# A nanobody against the sheet edge of acetolactate synthase

A lysine, flanked on its strand by a nearby glutamate and a tyrosine, is the landmark of this site, where a β-sheet meets a helix. The target is acetolactate synthase from Candidatus Kaiserbacteria, possibly a single domain of it, and the binder is a nanobody. All structures and binding effects here are computed, not measured.

Target: MRYEIRITSENAPGTLYRIAGTMLRKKINIESLHVQEIDPVRHLSQFTIEIFLEPDLMEKLIKQIQRIVEVTEAKYLAIGENGKA

Starting nanobody: QVQLQESGGGLVQAGGSLKLSCTASGLISSINAMGWFRQIARKKREFVASINSIGGRTNYLDSVKGRFIISRDDAKNTLYLQMNSLKPEDTAVYYCAASPWAGFLRSESDFAYWGQGTQVTVSS

Folding the sequences together gives this model.
């Protein structure tokens, strides 16, 4: 299934690297990635990521993303039923 | 849209138990998480518990962990909150909420649909 993941994080240099590393360790291809600063005063950024993954694996993935120290919130939404690429 | 209806509130003695219910109707296939919030008088509405549709993972406010149990019955589209060992500080209006998102949802802004609330009063 295709998922959108939204991650709110502190805007720190290593955050993208740790998110991408989590995907690589689970052999998940990132199909789309966008990041923008959403609160310049509090230095918060939001990552919007699209992936293909089996529904029952999403909970484990989101838990691992939430353990990243800079991540304040992580959530996901099903956006399609396309198979893995 | 999604409609949520809470029930099960009431008056209970400290140390007692109460079970809240919330029935969802409408476009329920769009719901990927449900939860409970509460509003204690003169305070902001606070997160209590949530449960994801996929995998059934739960999150709890630290102060209710071990006392409150969130669960759901998919066949009835009903969310439950079993509240045990109730304390006077648990007195609040309890709201059922639902979200198209799943994950670690704790903020009001993560939830798109809300019930009208049910009063829980815990007397000492």
């Amino acid at each position: 299934m295709r998922y959108e993941i939204r991650i709110t994080s502190e805007n720190a240099p290593g955050t993208l690297y740790r998110i991408a590393g989590t995907m690589l360790r689970k052999k998940i291809n990132i199909e789309s990635l966008h990041v923008q600063e959403i609160d310049p005063v509090r230095h918060l950024s939001q990552f919007t990521i699209e992936i293909f993954l089996e529904p029952d694996l999403m909970e484990k993935l989101i838990k691992q993303i939430q353990r990243i120290v800079e991540v304040t919130e992580a959530k996901y939404l099903a956006i399609g039923e396309n198979g893995k690429a | 849209q999604v409609q949520l209806q809470e029930s099960g509130g009431g008056l209970v003695q400290a140390g007692g138990s109460l079970k809240l219910s919330c029935t969802a109707s409408g476009l329920i296939s769009s719901i990927n998480a449900m939860g409970w919030f509460r509003q204690i008088a003169r305070k902001k509405r606070e997160f209590v518990a949530s449960i994801n549709s996929i995998g059934g993972r739960t999150n709890y406010l630290d102060s209710v962990k071990g006392r409150f149990i969130i669960s759901r019955d998919d066949a009835k589209n009903t969310l439950y909150l079993q509240m045990n060992s109730l304390k006077p500080e648990d007195t609040a209006v309890y709201y059922c909420a639902a979200s198209p998102w799943a994950g670690f949802l704790r903020s009001e802004s993560d939830f798109a649909y809300w019930g009208q609330g049910t009063q829980v009063t815990v007397s000492s």

Numbering is sequential along each chain. The binder's CDR3 runs along the target strand carrying E73, K75 and Y76, while CDR2 meets the helix at E59. Substitutions are always in the binder, and each step is compared with the current lead, initially the starting design.

## CDR3 and the edge strand

Applied to the starting design, N52->Y with A102->W is predicted to disfavor binding. N52 donates a hydrogen bond to target E59, and A102 pairs backbone to backbone with target Y76. With both enlarged, the binder has no reliable placement, and neither substitution can be blamed alone.

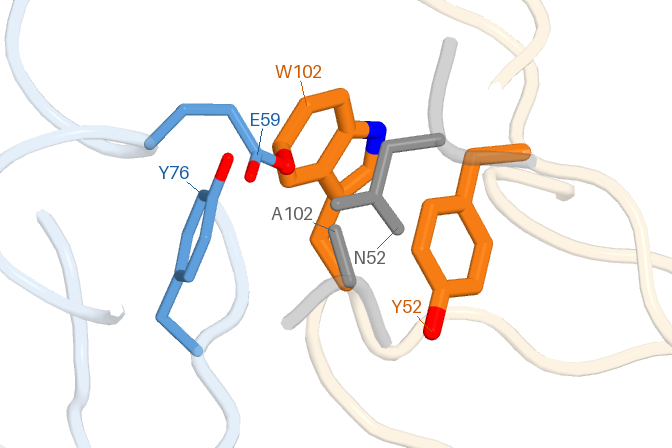
A102->W and N52->Y near target E59 and Y76, with old side chains gray, new ones orange and target residues blue. Each close-up shows one of several predicted models, with close polar atoms joined by dashes; the text goes by what most predictions agree on, which may be fewer bonds.

P100->V, W101->D and D110->K together also disfavor modelled binding. In the lead, W101 lies across target E4, R6, K75, Y76 and L77, and D110 forms a salt bridge with K75. The variant has no dependable pose, plausibly because aspartate cannot replace that broad aromatic surface and lysine would face another lysine.

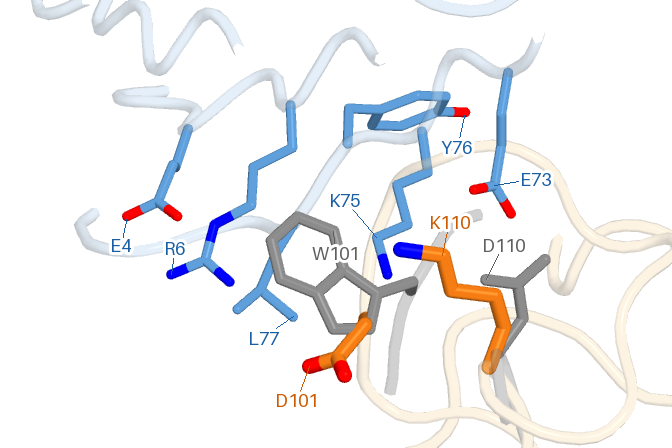
W101->D and D110->K, laid onto the earlier design's pose, with target E4, R6, E73, K75, Y76 and L77.

Under P100->R and A102->N, predicted affinity moves upward, and both are kept. R100 only grazes target L77, much as the proline did, and N102 preserves the backbone pairing with Y76. The contacts do not explain the gain.

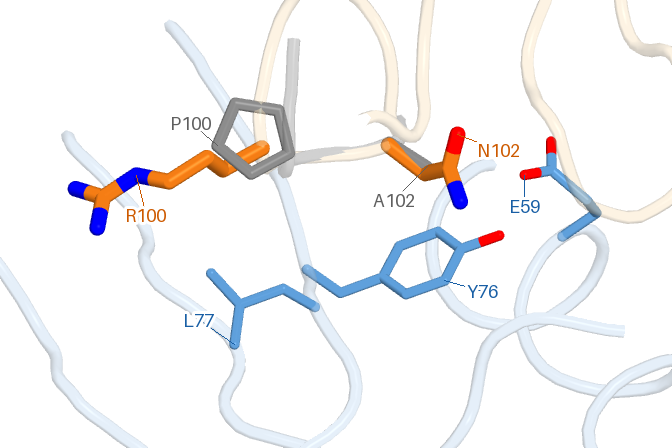
A102->N and P100->R near target E59, Y76 and L77.

Given N32->R and R100->Q, predicted binding drops sharply. Binder N32, in CDR1, has no stable contact and R100 only a marginal one, yet the variant cannot be placed with confidence. The cause is unclear.

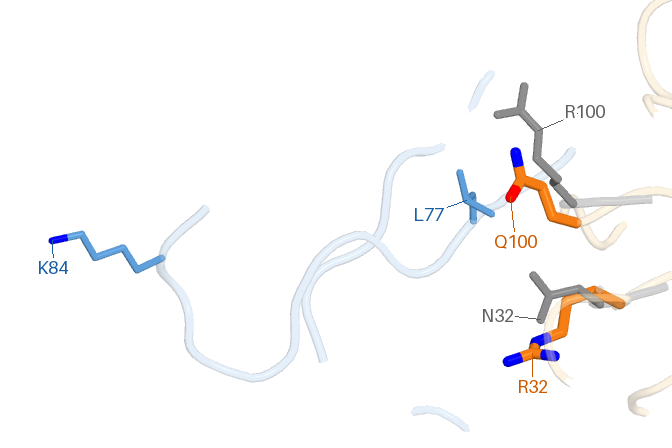
R100->Q and N32->R with target L77 and K84.

## The charged residues of helix and strand

Applied to the current lead, R57->I, L105->I and D110->Y are expected to disfavor binding. They remove the salt bridges from R57 to target E59 and from D110 to K75, and reshape the leucine resting on K75. No clear pose emerges to separate these effects.

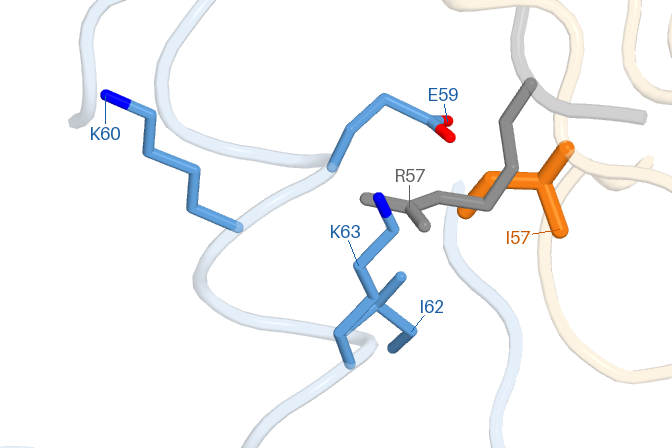
R57->I near target E59, K60, I62 and K63.

N52->K, G103->A and L105->I strongly disfavor modelled binding, leaving the pose uncertain. Lysine might seem a good partner for target E59, but it accompanies changes in CDR3. G103 skims target I62, A74, K75 and Y76, where even a methyl group may be awkward.

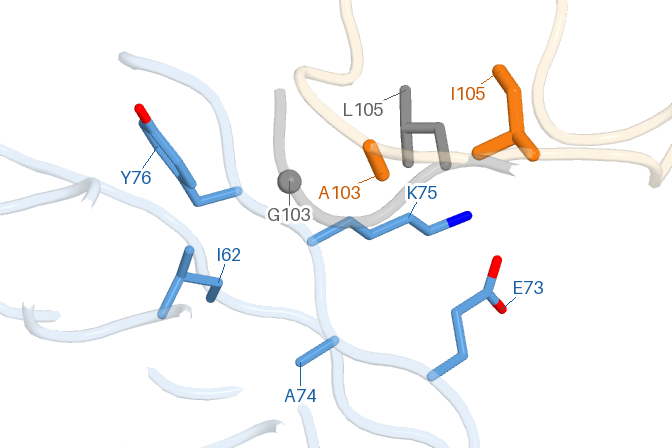
G103->A and L105->I with target I62, E73, A74, K75 and Y76.

Under D110->S alone, predicted affinity moves far upward, giving a new lead. The aspartate bridges to target K75 but also sits close to the like charge of E73. Serine hydrogen-bonds to both and nestles against K75, although R57 loses its bond to the E59 backbone. A small neutral hydroxyl apparently suits this mixed pair of charges better than a carboxylate.

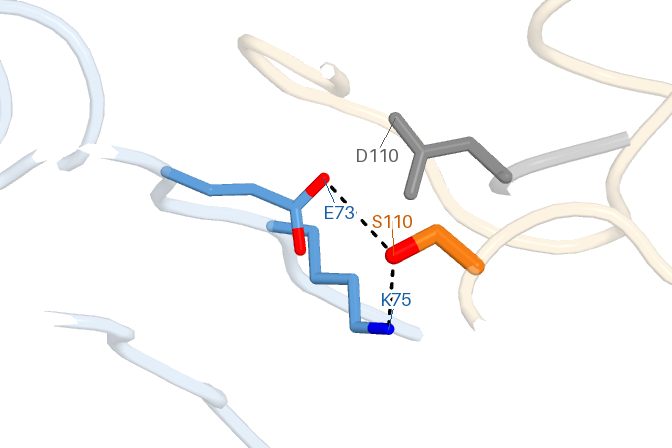
D110->S beside target E73 and K75.

Given N102->H, F104->I and L105->H, predicted binding drops. Both histidines keep the contacts of the residues they replace. F104, however, lies against target I62, K63 and Q66 and makes a backbone hydrogen bond with A74, whereas I104 merely brushes Q66, E73 and A74. Binder R106 also loses its backbone bond to E73, suggesting that the loop has loosened.

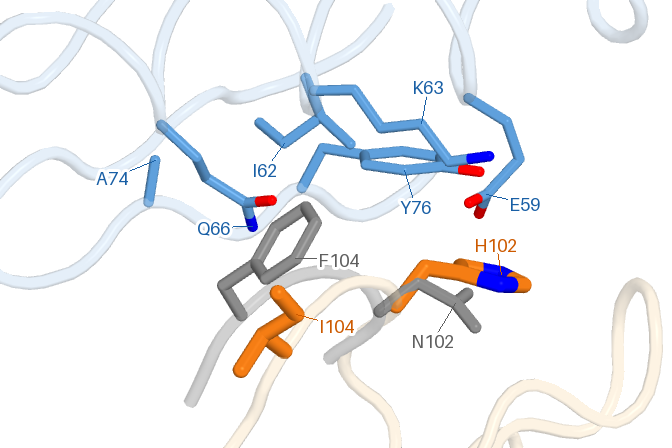
F104->I and N102->H with target E59, I62, K63, Q66, A74 and Y76.

R106->K with S110->H is predicted to disfavor binding heavily, and no convincing pose remains. R106 binds target E73 through its backbone, which lysine could also do. That makes the imidazole replacing the small S110 the likelier culprit, though this is not isolated.

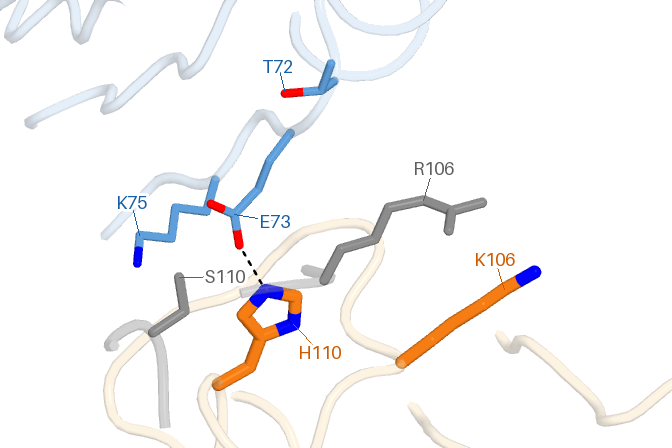
S110->H and R106->K near target T72, E73 and K75.

## Around Y76 and E59

N102->A favors modelled binding, and the restored alanine is carried forward. Both residues pair with the backbone of target Y76 and lie against it, so the amide seems to offer nothing useful. By inference, the earlier gain from P100->R with A102->N probably came from the arginine.

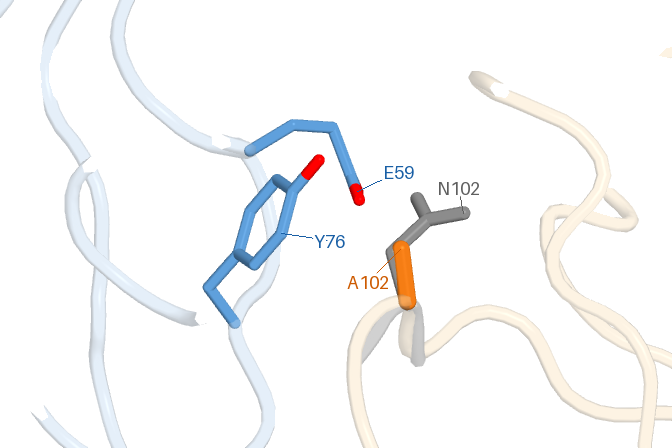
N102->A with target E59 and Y76.

Under W101->L, A102->Y and S110->W, predicted affinity moves far downward, without a trustworthy pose. The large ring covering the target's sheet is gone, while bulky rings replace small residues beside Y76 and K75. Any of these could be responsible.

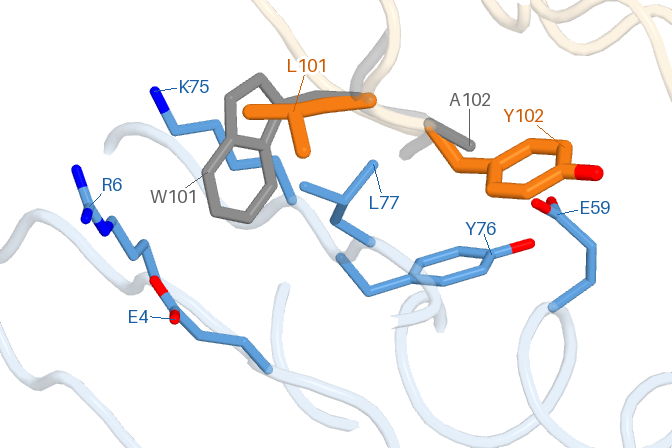
W101->L and A102->Y, laid onto the earlier design's pose, with target E4, R6, E59, K75, Y76 and L77.

Given N52->Y, R57->S and S107->N, predicted binding rises, and this becomes the current lead. Y52 trades a hydrogen bond for packing against target E59 and Y76, so tyrosine can be accommodated here. S57 replaces the E59 salt bridge with a hydrogen bond and removes a positive charge near K63. N107 keeps serine's hydrogen bonds to E73 and adds packing. L105 now reaches E73, while S110 eases off K75. No one substitution can claim the gain.

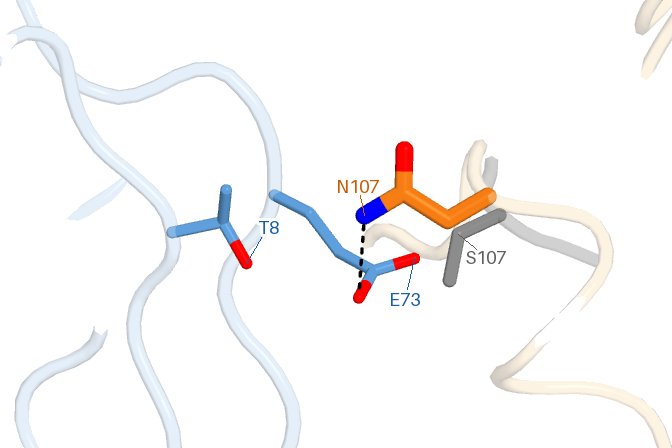
S107->N near target T8 and E73.

## CDR1 and CDR2 at the rim

Applied to the current lead, S30->W is expected to disfavor binding. Neither residue makes a lasting contact with the target, and L105 loses its packing against target E73. Any effect is presumably indirect.

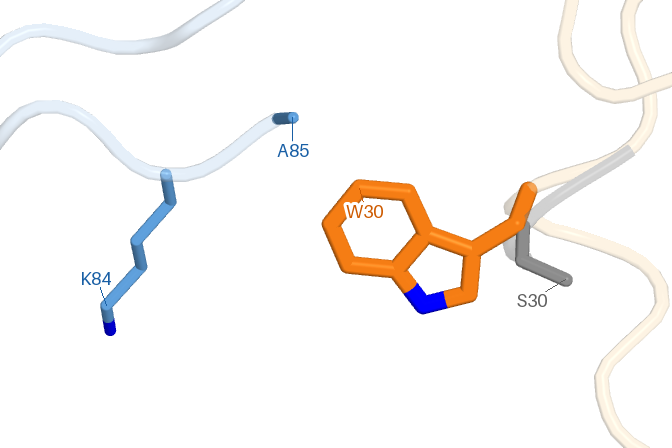
S30->W with target K84 and A85.

I28->T, Y52->N and S53->L together favor modelled binding and are all kept. N52 regains its hydrogen bond to target E59 as S57 loses its own; S110 settles back against K75, and L105 leaves E73. Positions 28 and 53 have no persistent target contact before or after, so the source of the gain is uncertain.

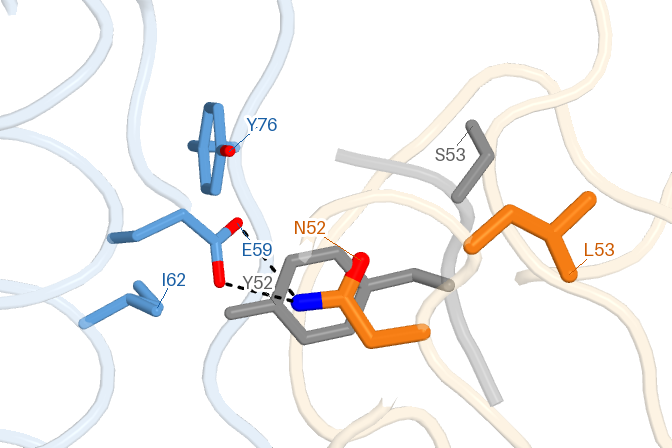
Y52->N and S53->L near target E59, I62 and Y76.

## CDR3 between helix and sheet

Under G103->S, predicted affinity moves steeply downward. Serine presses against target I62 and Y76, which glycine only skims, and binder N107 loses a hydrogen bond to target T8. The loop probably needs glycine's lack of bulk, or its backbone freedom, to seat properly.

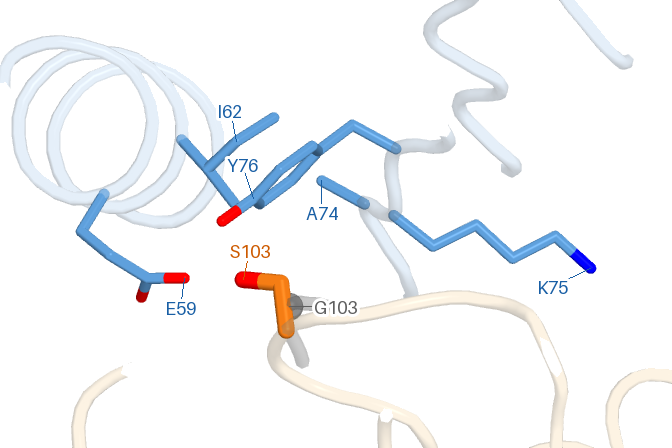
G103->S with target E59, I62, A74, K75 and Y76.

Given F104->I alone, predicted binding drops. This time isoleucine retains the contacts with target I62, K63 and Q66 and the backbone bond to A74. Binder N52 and I54 let go of E59 as S57 takes it up, and L105 reaches E73. The flat ring likely fits the helix better than a shorter, branched side chain.

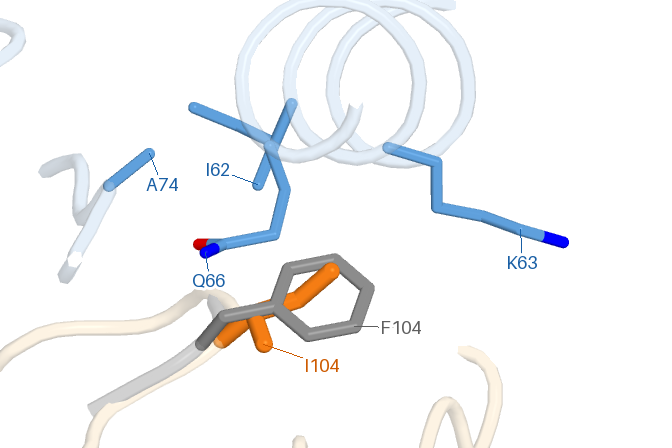
F104->I with target I62, K63, Q66 and A74.

Applied to the current lead, S110->N is predicted to disfavor binding strongly. Asparagine makes the same kinds of contact with target E73 and K75, but N107 loses T8 and I54 loses E59, while S57 gains a bond to E59. Neutrality is apparently not enough, and the larger amide may displace the loop.

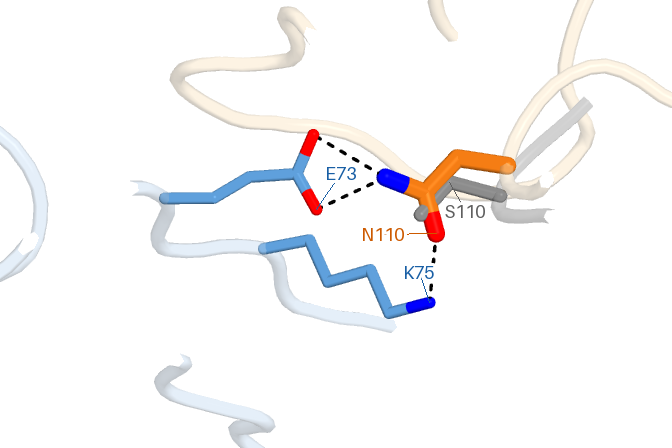
S110->N beside target E73 and K75.

L105->F strongly disfavors modelled binding. The ring covers target E73 as well as K75, but R106 and N107 lose their backbone bonds to E73, and N107 its bond to T8. The extra packing seems to come at the cost of the loop's polar anchoring.

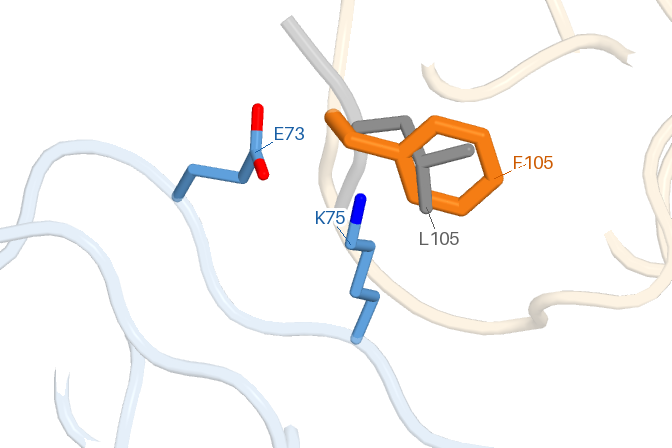
L105->F beside target E73 and K75.

## The interface as a whole

The best design is the lead established by I28->T, Y52->N and S53->L. It differs from the start by I28->T, S53->L, R57->S, P100->R, S107->N and D110->S, and is predicted to bind far better, with a confidently modelled interface.

Final nanobody: QVQLQESGGGLVQAGGSLKLSCTASGLTSSINAMGWFRQIARKKREFVASINLIGGSTNYLDSVKGRFIISRDDAKNTLYLQMNSLKPEDTAVYYCAASRWAGFLRNESSFAYWGQGTQVTVSS

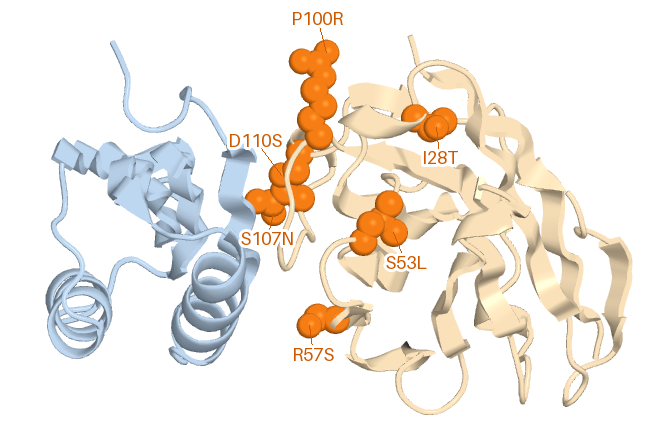
The whole final complex, target pale blue and binder pale orange, with side chains that differ from the start as orange spheres.

The predictions favor a CDR3 that follows the target's edge strand closely, with binder A102 and F104 pairing with the backbones of Y76 and A74. Aromatic bulk belongs at W101, over the sheet, and at F104, against the helix. Between them, alanine is preferred at 102 and glycine at 103, while R100 rests on target L77.

Around target E73 and K75, the favored arrangement is leucine at 105, backbone hydrogen bonds from R106 and N107, and a small neutral serine at 110, the clearest single gain. In CDR2, N52 and I54 engage target E59, and a salt bridge from position 57 appears dispensable.

The things to avoid are a negative charge beside E73, added bulk at 103, 105 or 110, and loss of the ring at 104. Extra contact with this target is not expected to help when it costs CDR3 its hydrogen bonds to E73 and T8.